Editing a minibinder against archaeal ribonuclease P protein component 1

The starting design was a 93-residue minibinder that laid a strand alongside a strand of its target, archaeal ribonuclease P protein component 1, and rested a helix next to that junction. All structures here were computed, and each outcome reflects a prediction about the interface rather than a measurement.

Target sequence: MTADILRHELIGLEIEVVTSPNSSLVGIKGKIIDETRNTLRIQGRGKVLTIMKNAIVFRASIGGRIVEIDGSSIMGRPEDRIKK

Starting design: HSRLLDHLEEAIEAAKKQAELAGDGPVEIEVLSEEEEVDSNGNEVIILLAEISGYLKAEIEIIRKGNTITVNMHWEDENGNEVFAPVQFTVSQ

Predicted complex (target, then binder):
């Protein structure tokens, strides 16, 4: 399940944060508008947040299915992840 | 069990490593002040006022729950967007 997402472009996905060491991040919803080596940029309700990938587990809707992604598994450059 | 203060250097190092990952480069953290607190649930807390890489002012909240230490930090990037880079690690008793 998660192996296919590791090869998938994440920009454009609608997500919801499920867990985080920072409880203020839990429940945040938004669209991934950018991905760097180790961060995701999330467009929420009028504000953009940049969050370390390894700081969240989040749900994403992909192809009509809900997938739970551990952000630590997607650390590193997106081009390196997609190529594999 | 050990006190949170006994793990402060480890927490600062974890914060530095996490911030370096967020920015893809070396980070220096200069602690300007520290304050020990206890939160409403009885957890040990240390609040640091810090300067990150000479220009970013940050409040770093270090909380111990059992054997898990959480380091909460965030700052604004050059575009005014908040960057969140929390990290946690475990300690032996």
């Amino acid at each position: 399940m998660t192996a296919d997402i590791l090869r998938h472009e994440l920009i454009g996905l609608e997500i919801e944060v499920v867990t985080s060491p920072n409880s203020s991040l839990v429940g945040i919803k938004g669209k991934i508008i950018d991905e760097t080596r180790n961060t995701l940029r999330i467009q929420g309700r009028g504000k953009v947040l940049t969050i370390m990938k390894n700081a969240i587990v989040f749900r994403a809707s992909i192809g009509g299915r809900i997938v739970e992604i551990d952000g630590s598994s997607i650390m590193g450059r997106p081009e390196d992840r997609i190529k594999k | 069990h050990s006190r949170l203060l006994d793990h402060l250097e480890e927490a600062i190092e974890a914060a530095k490593k996490q911030a370096e990952l967020a920015g893809d480069g070396p980070v220096e953290i200069e602690v300007l002040s520290e304050e020990e607190e206890v939160d409403s649930n009885g957890n040990e807390v240390i609040i640091l006022l810090a300067e990150i890489s000479g220009y970013l002012k940050a409040e770093i909240e270090i909380i111990r729950k059992g054997n898990t230490i959480t380091v909460n930090m965030h700052w604004e990037d050059e575009n005014g967007n908040e960057v969140f880079a929390p990290v946690q690690f475990t300690v032996s008793q």

In the binder's fifth strand, Glu82 and Phe84 paired backbone to backbone with target Thr50, and Phe84 also with target Met52. Binder Asn81 and Val83 touched target Val48 and Thr50 respectively, while the Phe84 ring lay against target Leu25 and Leu49. From the binder's helix, Gln18, Leu21 and Ala22 gathered around target Met52, with Gln18 hydrogen bonding to target Asn54 and the Leu21 backbone to target Asn38. Binder Thr70, Asn72, Pro86 and Gln88 covered the region around target Pro21 and Asn22. Binder Asp24 met target Arg37, and binder Asp77 formed a salt bridge with target Arg41.

Each trial edited the template, meaning the best binder so far, and was compared with it.

1. L21Y with F84L was expected to reduce affinity. Binder Tyr21 reached target Met75, but neighbouring Ala22 lost target Met52. Binder Leu84 kept the strand pairing while exchanging target Leu25 for Ile51. A leucine may cover this hydrophobic patch less well than a ring, though either edit could have been responsible. The starting design remained the template.

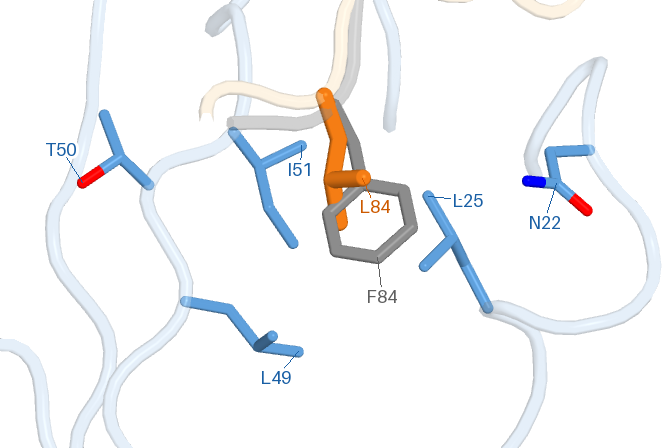
F84L near target Leu25, Leu49 and Ile51, with the old side chain in gray, the new one in orange and target residues in blue. In every panel, a dashed line is a polar contact in that particular model; the description keeps to bonds found in a majority of the models.

2. The pair D24E and E82N also lowered predicted affinity and was dropped. Binder Glu24 still leaned on target Arg37 from its loop, and binder Asn82 still paired with the backbone of target Thr50. These unchanged contacts did not explain the decline.

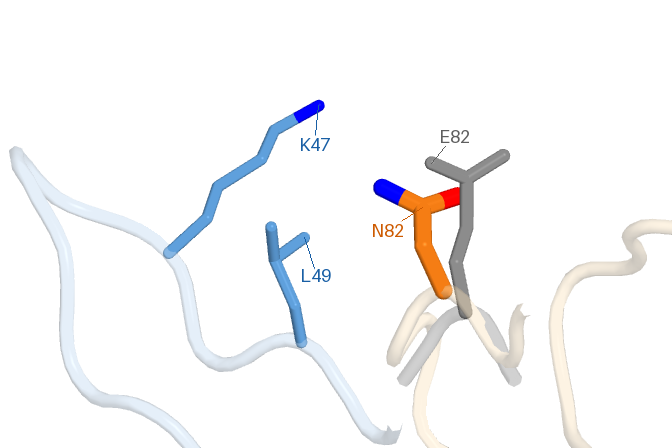
E82N shown with target Lys47 and Leu49.

3. Together, E59K and N81D were expected to enhance affinity. Binder Asp81 kept the contact with target Val48 and added a salt bridge to target Arg41, which the similarly sized but neutral asparagine could not make. Position 59, in the binder's third strand, had no lasting target contact before or after. The new charge pair was the likelier cause, although it was not tested alone. Both edits entered the template.

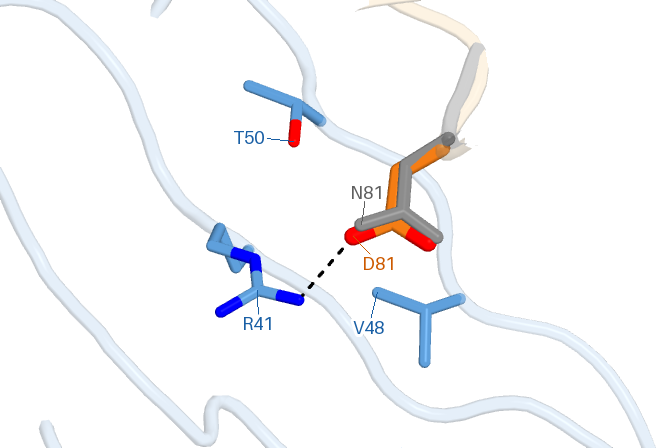
N81D beside target Arg41, Val48 and Thr50.

4. With F84V and V87K, affinity was expected to fall sharply, and neither was kept. Binder Val84 still touched target Leu25 and Leu49, while position 87, in the binder's sixth strand, only grazed target Pro21 either way. Binder Glu82 picked up target Leu49, but binder Gln18 and Ala22 both came off target Met52. Possibly the smaller valine filled the patch poorly and altered how the helix sat.

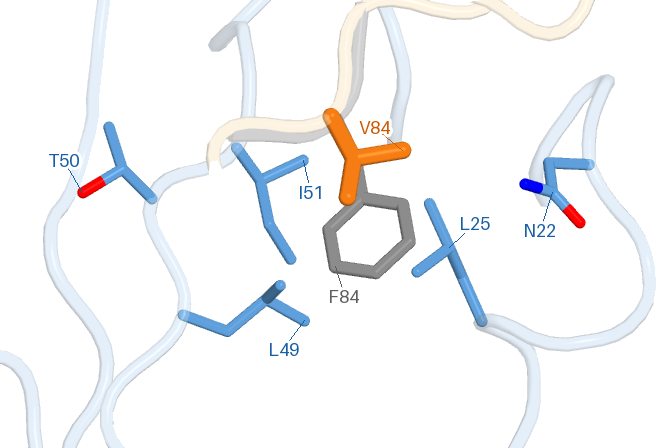
F84V among target Leu25, Leu49 and Ile51.

5. K16R plus I29L was expected to enhance affinity, and both were carried forward. Neither position, in the binder's helix and first strand respectively, made a stable target contact before or after, and binder Asp24 ceased to pack against target Arg37. The contacts offered no reason for the gain; an indirect effect through the binder's fold was one possibility.

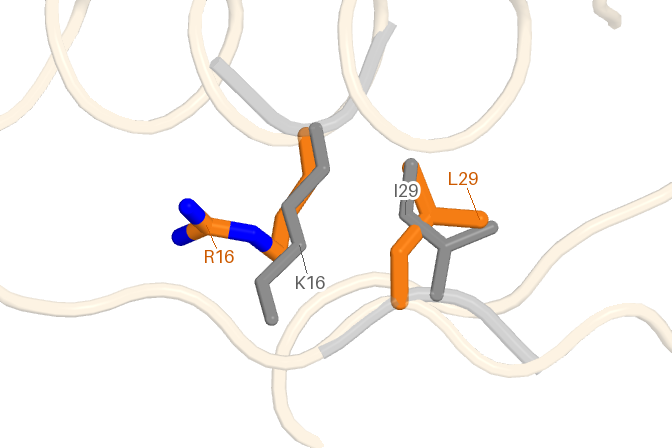
K16R and I29L, with no target residue near enough to be drawn.

6. K17Q and I47R left expected affinity about the same. These sites, in the binder's helix and second strand, did not engage the target with either old or new side chains, which may be why their changes in charge mattered little. The template stayed as it was.

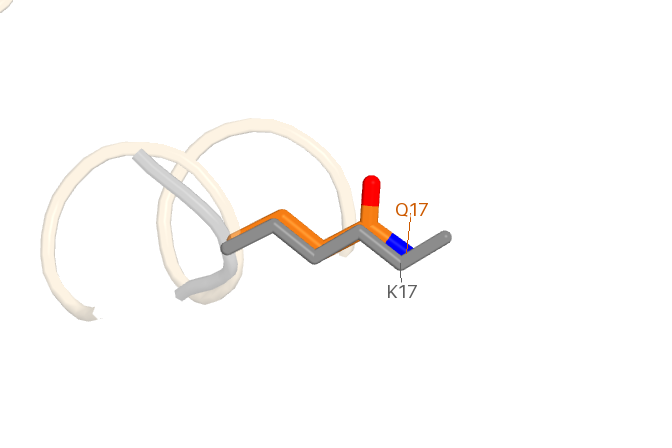
K17Q, with no target residue within drawing range.

7. F84V and V87K, now applied to the template carrying Arg16 and Leu29, were again expected to reduce affinity greatly. This time the binder could not be placed reliably, so there were no new contacts to read. Removing the ring from target Leu25 and Leu49 remained the natural suspect, since binder Val87 had made no steady contact, but the edits were never separated.

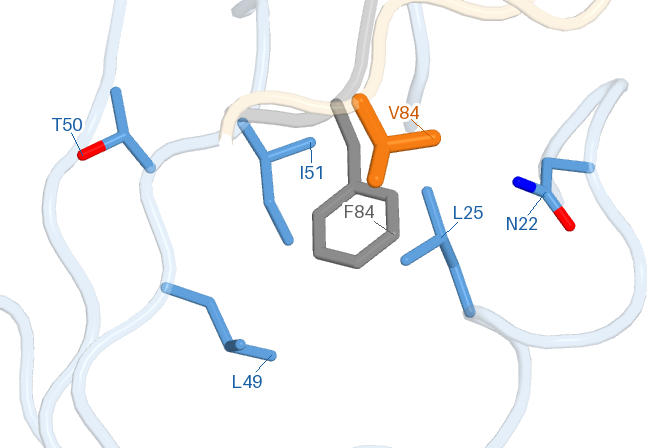
F84V laid onto the earlier design's pose, near target Leu25, Leu49 and Ile51.

8. For E82L with F84Y, predicted affinity was essentially unchanged, and the template was retained. Binder Tyr84 reproduced the phenylalanine's packing against target Leu25 and Leu49, and both edited residues preserved the strand pairing. Alongside the leucine and valine results, this suggested that binder position 84 needed a broad aromatic side chain. Binder position 82 bonded through its backbone, which a leucine could do too.

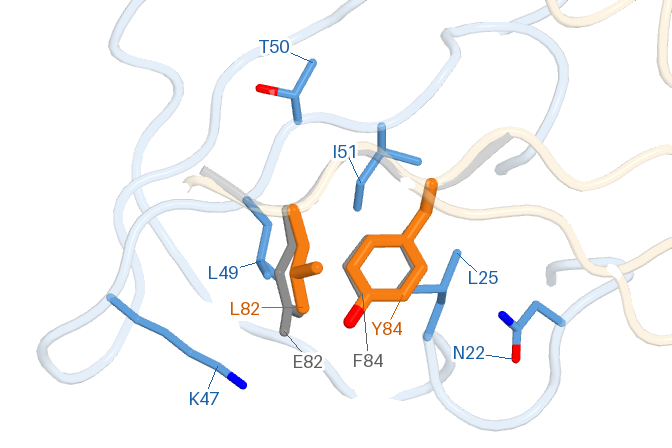
F84Y and E82L with target Leu25, Lys47, Leu49 and Thr50.

9. Combining L21A and G23A was expected to reduce affinity markedly. Binder Ala21 kept the backbone bond to target Asn38 and touched target Met52, which the template's Leu21 no longer did. Binder Ala23 stayed off the target, and binder Asp24 packed against target Arg37 again. None of this explained the loss, though the loop after the helix may have needed glycine's flexibility. Both edits were discarded.

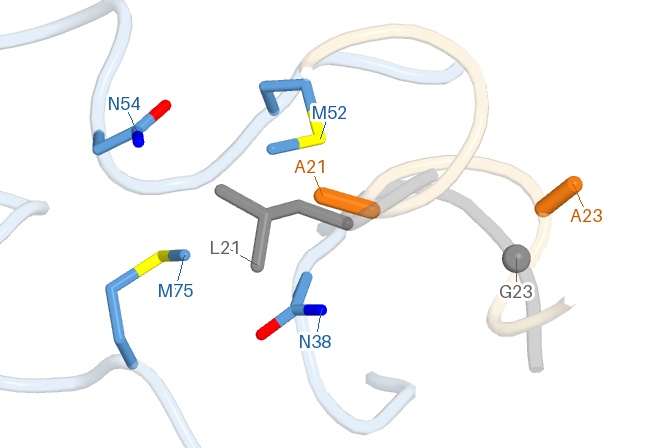
L21A and G23A near target Asn38, Met52 and Met75.

10. L21Y and P86L brought a large drop in expected affinity and were set aside. Binder Tyr21 retained the backbone bond to target Asn38. In the loop after the pairing strand, binder Leu86 kept target Ala55 but traded target Asn22 for Pro21. Binder Glu82 gained a salt bridge to target Lys47 and binder Ala85 met target Met52, yet binder Gln18 lost its bond to target Asn54 and binder Thr70 left target Pro21. The rigid proline may have helped hold the original arrangement.

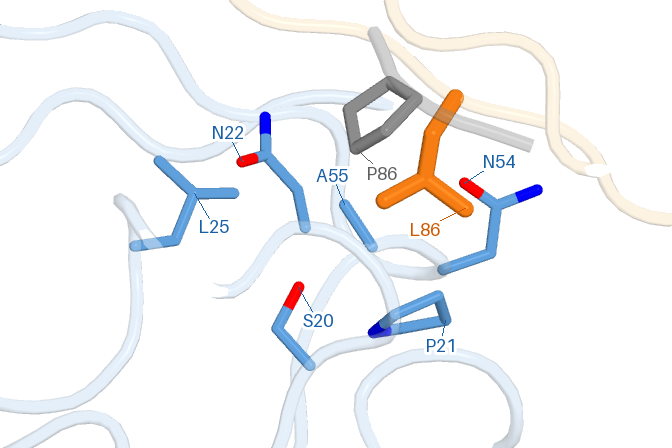
P86L surrounded by target Pro21, Asn22, Leu25 and Ala55.

11. A22I with D81E was expected to reduce affinity substantially, so the template stood. Binder Ile22 pressed against target Thr39 and Met52, which alanine had only brushed, while binder Gln18 lost that methionine. Binder Glu81 preserved the salt bridge to target Arg41 and the contact with target Val48. Crowding by the branched isoleucine or a poorer fit of the longer acid could have contributed.

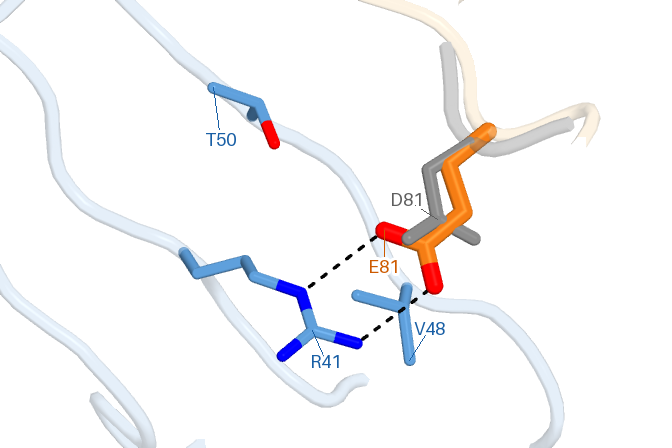
D81E next to target Arg41, Val48 and Thr50.

12. At the same positions, A22L and D81L were expected to reduce affinity and were not adopted. Binder Leu81 stayed against target Val48 but had no charge to pair with target Arg41. Binder Leu22 took up contact with target Met52 as binder Gln18 lost it, and binder Leu21 reached target Met75. The added hydrophobic contact apparently did not make up for what was lost.

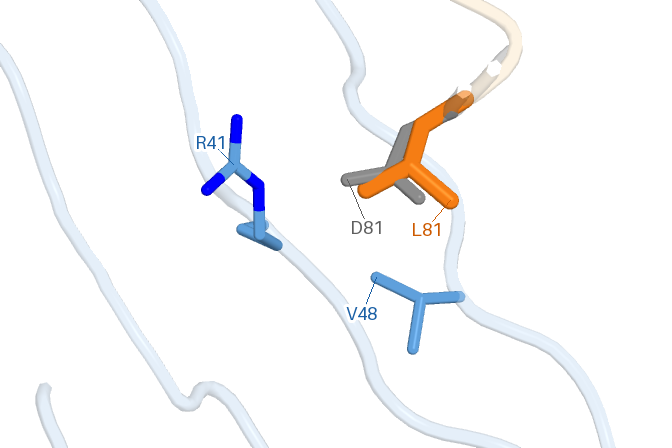
D81L facing target Arg41 and Val48.

13. Q18N and T70V cut predicted affinity steeply and were rejected. Shorter by one methylene, binder Asn18 scarcely reached target Met52 and Asn54, giving up both packing and hydrogen bonding. Val70, in the binder's fourth strand, met target Pro21 as threonine had. This pointed to lost reach at binder position 18, without proving it.

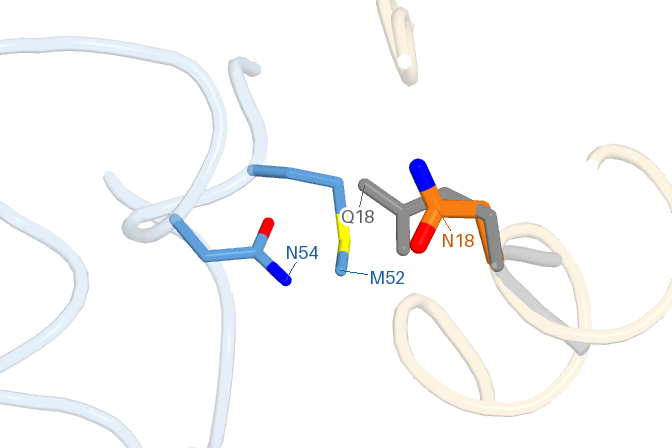
Q18N with target Met52 and Asn54.

14. The edits L21I and A85M were expected to reduce affinity strongly. Binder Ile21 added packing against target Asn38 and Met52, binder Met85 settled onto that same methionine from its loop, and binder Glu82 formed a salt bridge with target Lys47. These gains did not account for the result, although extra bulk around target Met52 may have fitted badly. Neither edit went forward.

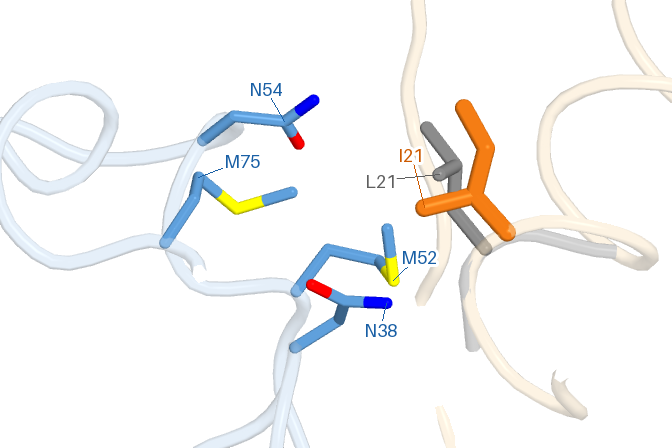
L21I alongside target Asn38, Met52 and Met75.

15. With D81P and E82Y, expected affinity fell far below that of the template, which was kept. No dependable binding arrangement emerged. Proline removed the charge that had paired with target Arg41, and its constrained backbone may have distorted the strand just where binder Glu82 had bonded to target Thr50.

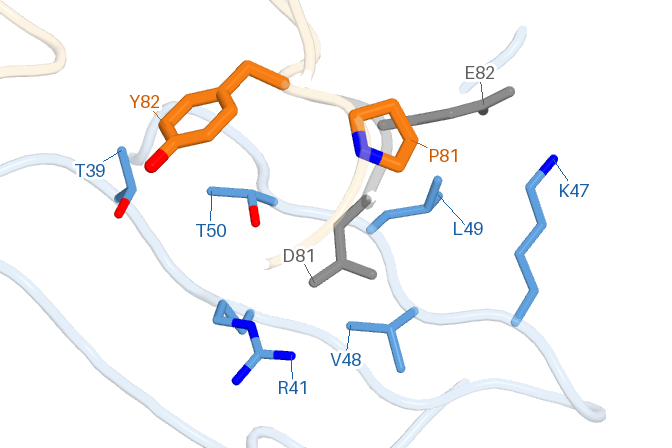
D81P and E82Y near target Arg41, Lys47, Val48 and Thr50.

16. A22D together with V83A was expected to reduce affinity severely, and both were dropped. The variant's position on the target was uncertain. Judging from the template, binder Asp22 would have put a charge beside hydrophobic target Met52, while binder Ala83 would have offered target Thr50 less surface than valine had.

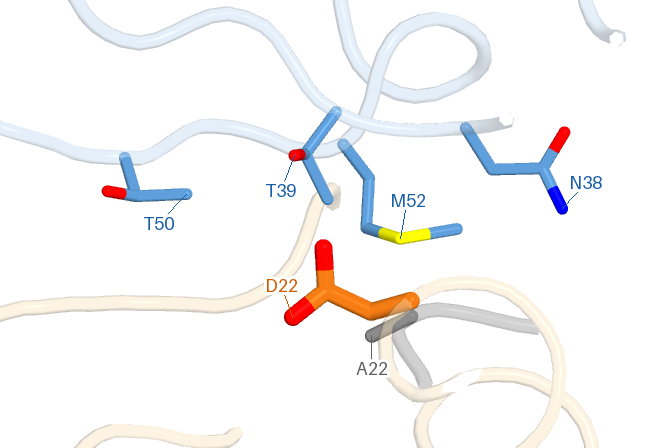
A22D laid onto the earlier design's pose, beside target Asn38, Thr39 and Met52.

17. Pairing Q18N with D77N produced a large predicted loss of affinity, leaving the template in place. Binder Asn18 only skimmed target Met52 and made no bond to target Asn54. Position 77, in the binder's fourth strand, by now had no stable target contact as either residue. Binder Asp81 gained a hydrogen bond to target Thr50 but left target Val48. A similar loss with a different partner edit strengthened the case for glutamine.

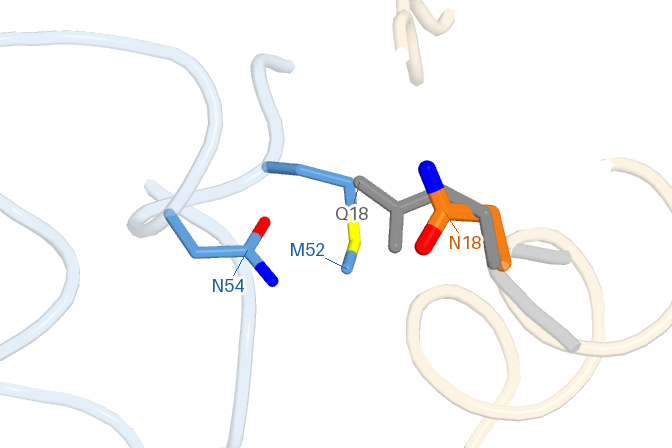
Q18N viewed against target Met52 and Asn54.

18. A22S and D77E were expected to reduce affinity and were not retained. Binder Ser22 sat more firmly on target Met52 than alanine had, binder Glu77 found no lasting target partner, and binder Asp81 lost touch with target Val48. A polar hydroxyl may have suited the methionine's surroundings poorly, though the cause was not isolated.

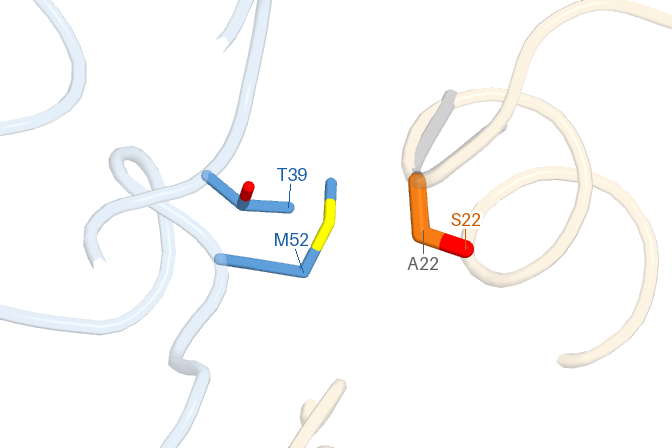
A22S close to target Thr39 and Met52.

19. L21R with A85I was expected to reduce affinity by a wide margin, and neither was kept. The complex was too uncertain for contacts to be assigned. In the template, binder Leu21 bonded through its backbone to target Asn38 and binder Ala85 just grazed target Met52, so new charge and bulk in that neighbourhood may have been hard to accommodate.

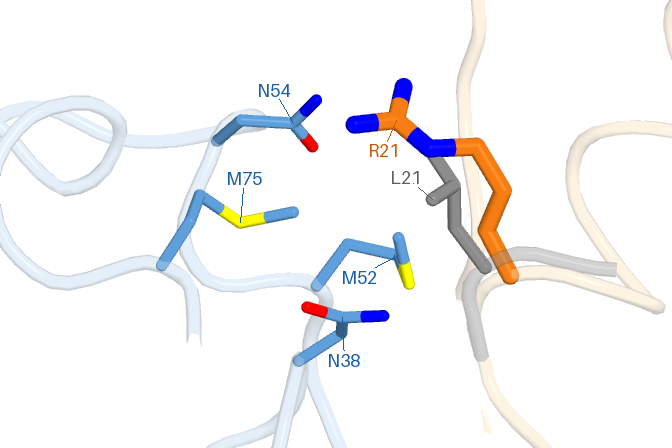
L21R with target Asn38, Met52, Asn54 and Met75.

The best design was the template made in trial 5, carrying K16R, I29L, E59K and N81D. Its predicted affinity was far higher than that of the starting design, and its interface was modelled with confidence.

Final design: HSRLLDHLEEAIEAARKQAELAGDGPVELEVLSEEEEVDSNGNEVIILLAEISGYLKAKIEIIRKGNTITVNMHWEDENGDEVFAPVQFTVSQ

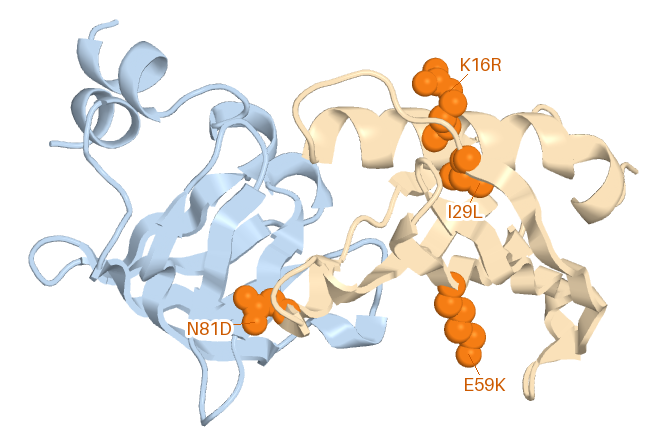
The whole final complex, with the target in pale blue, the binder in pale orange and the side chains that differ from the start as orange spheres.

Against this target, the predictions favored a binder strand that paired with the backbone of target Thr50 and Met52. Along that strand they preferred aspartate at binder position 81, facing target Arg41, and an aromatic ring at 84, either phenylalanine or tyrosine, over target Leu25 and Leu49. Binder Val83 on target Thr50 and binder Pro86 on target Asn22 and Ala55 were best left in place. In the binder's helix, they favored a glutamine at 18, long enough to reach target Met52 and Asn54, with leucine at 21 by target Asn38 and a small alanine at 22. The rim of the final interface came from binder Asp24, salt bridged to target Arg37, and from binder Thr70, Asn72 and Gln88 on the target's Pro21 and Asn22 loop.

The predictions disfavored variants that shortened binder Gln18, removed the ring at 84, replaced Asp81, or brought extra bulk or polarity toward target Met52 from binder positions 21, 22 and 85. Because edits always came in pairs, these preferences for individual residues remained inferences. New contacts alone were a poor guide, since several variants gained them and still lost predicted affinity.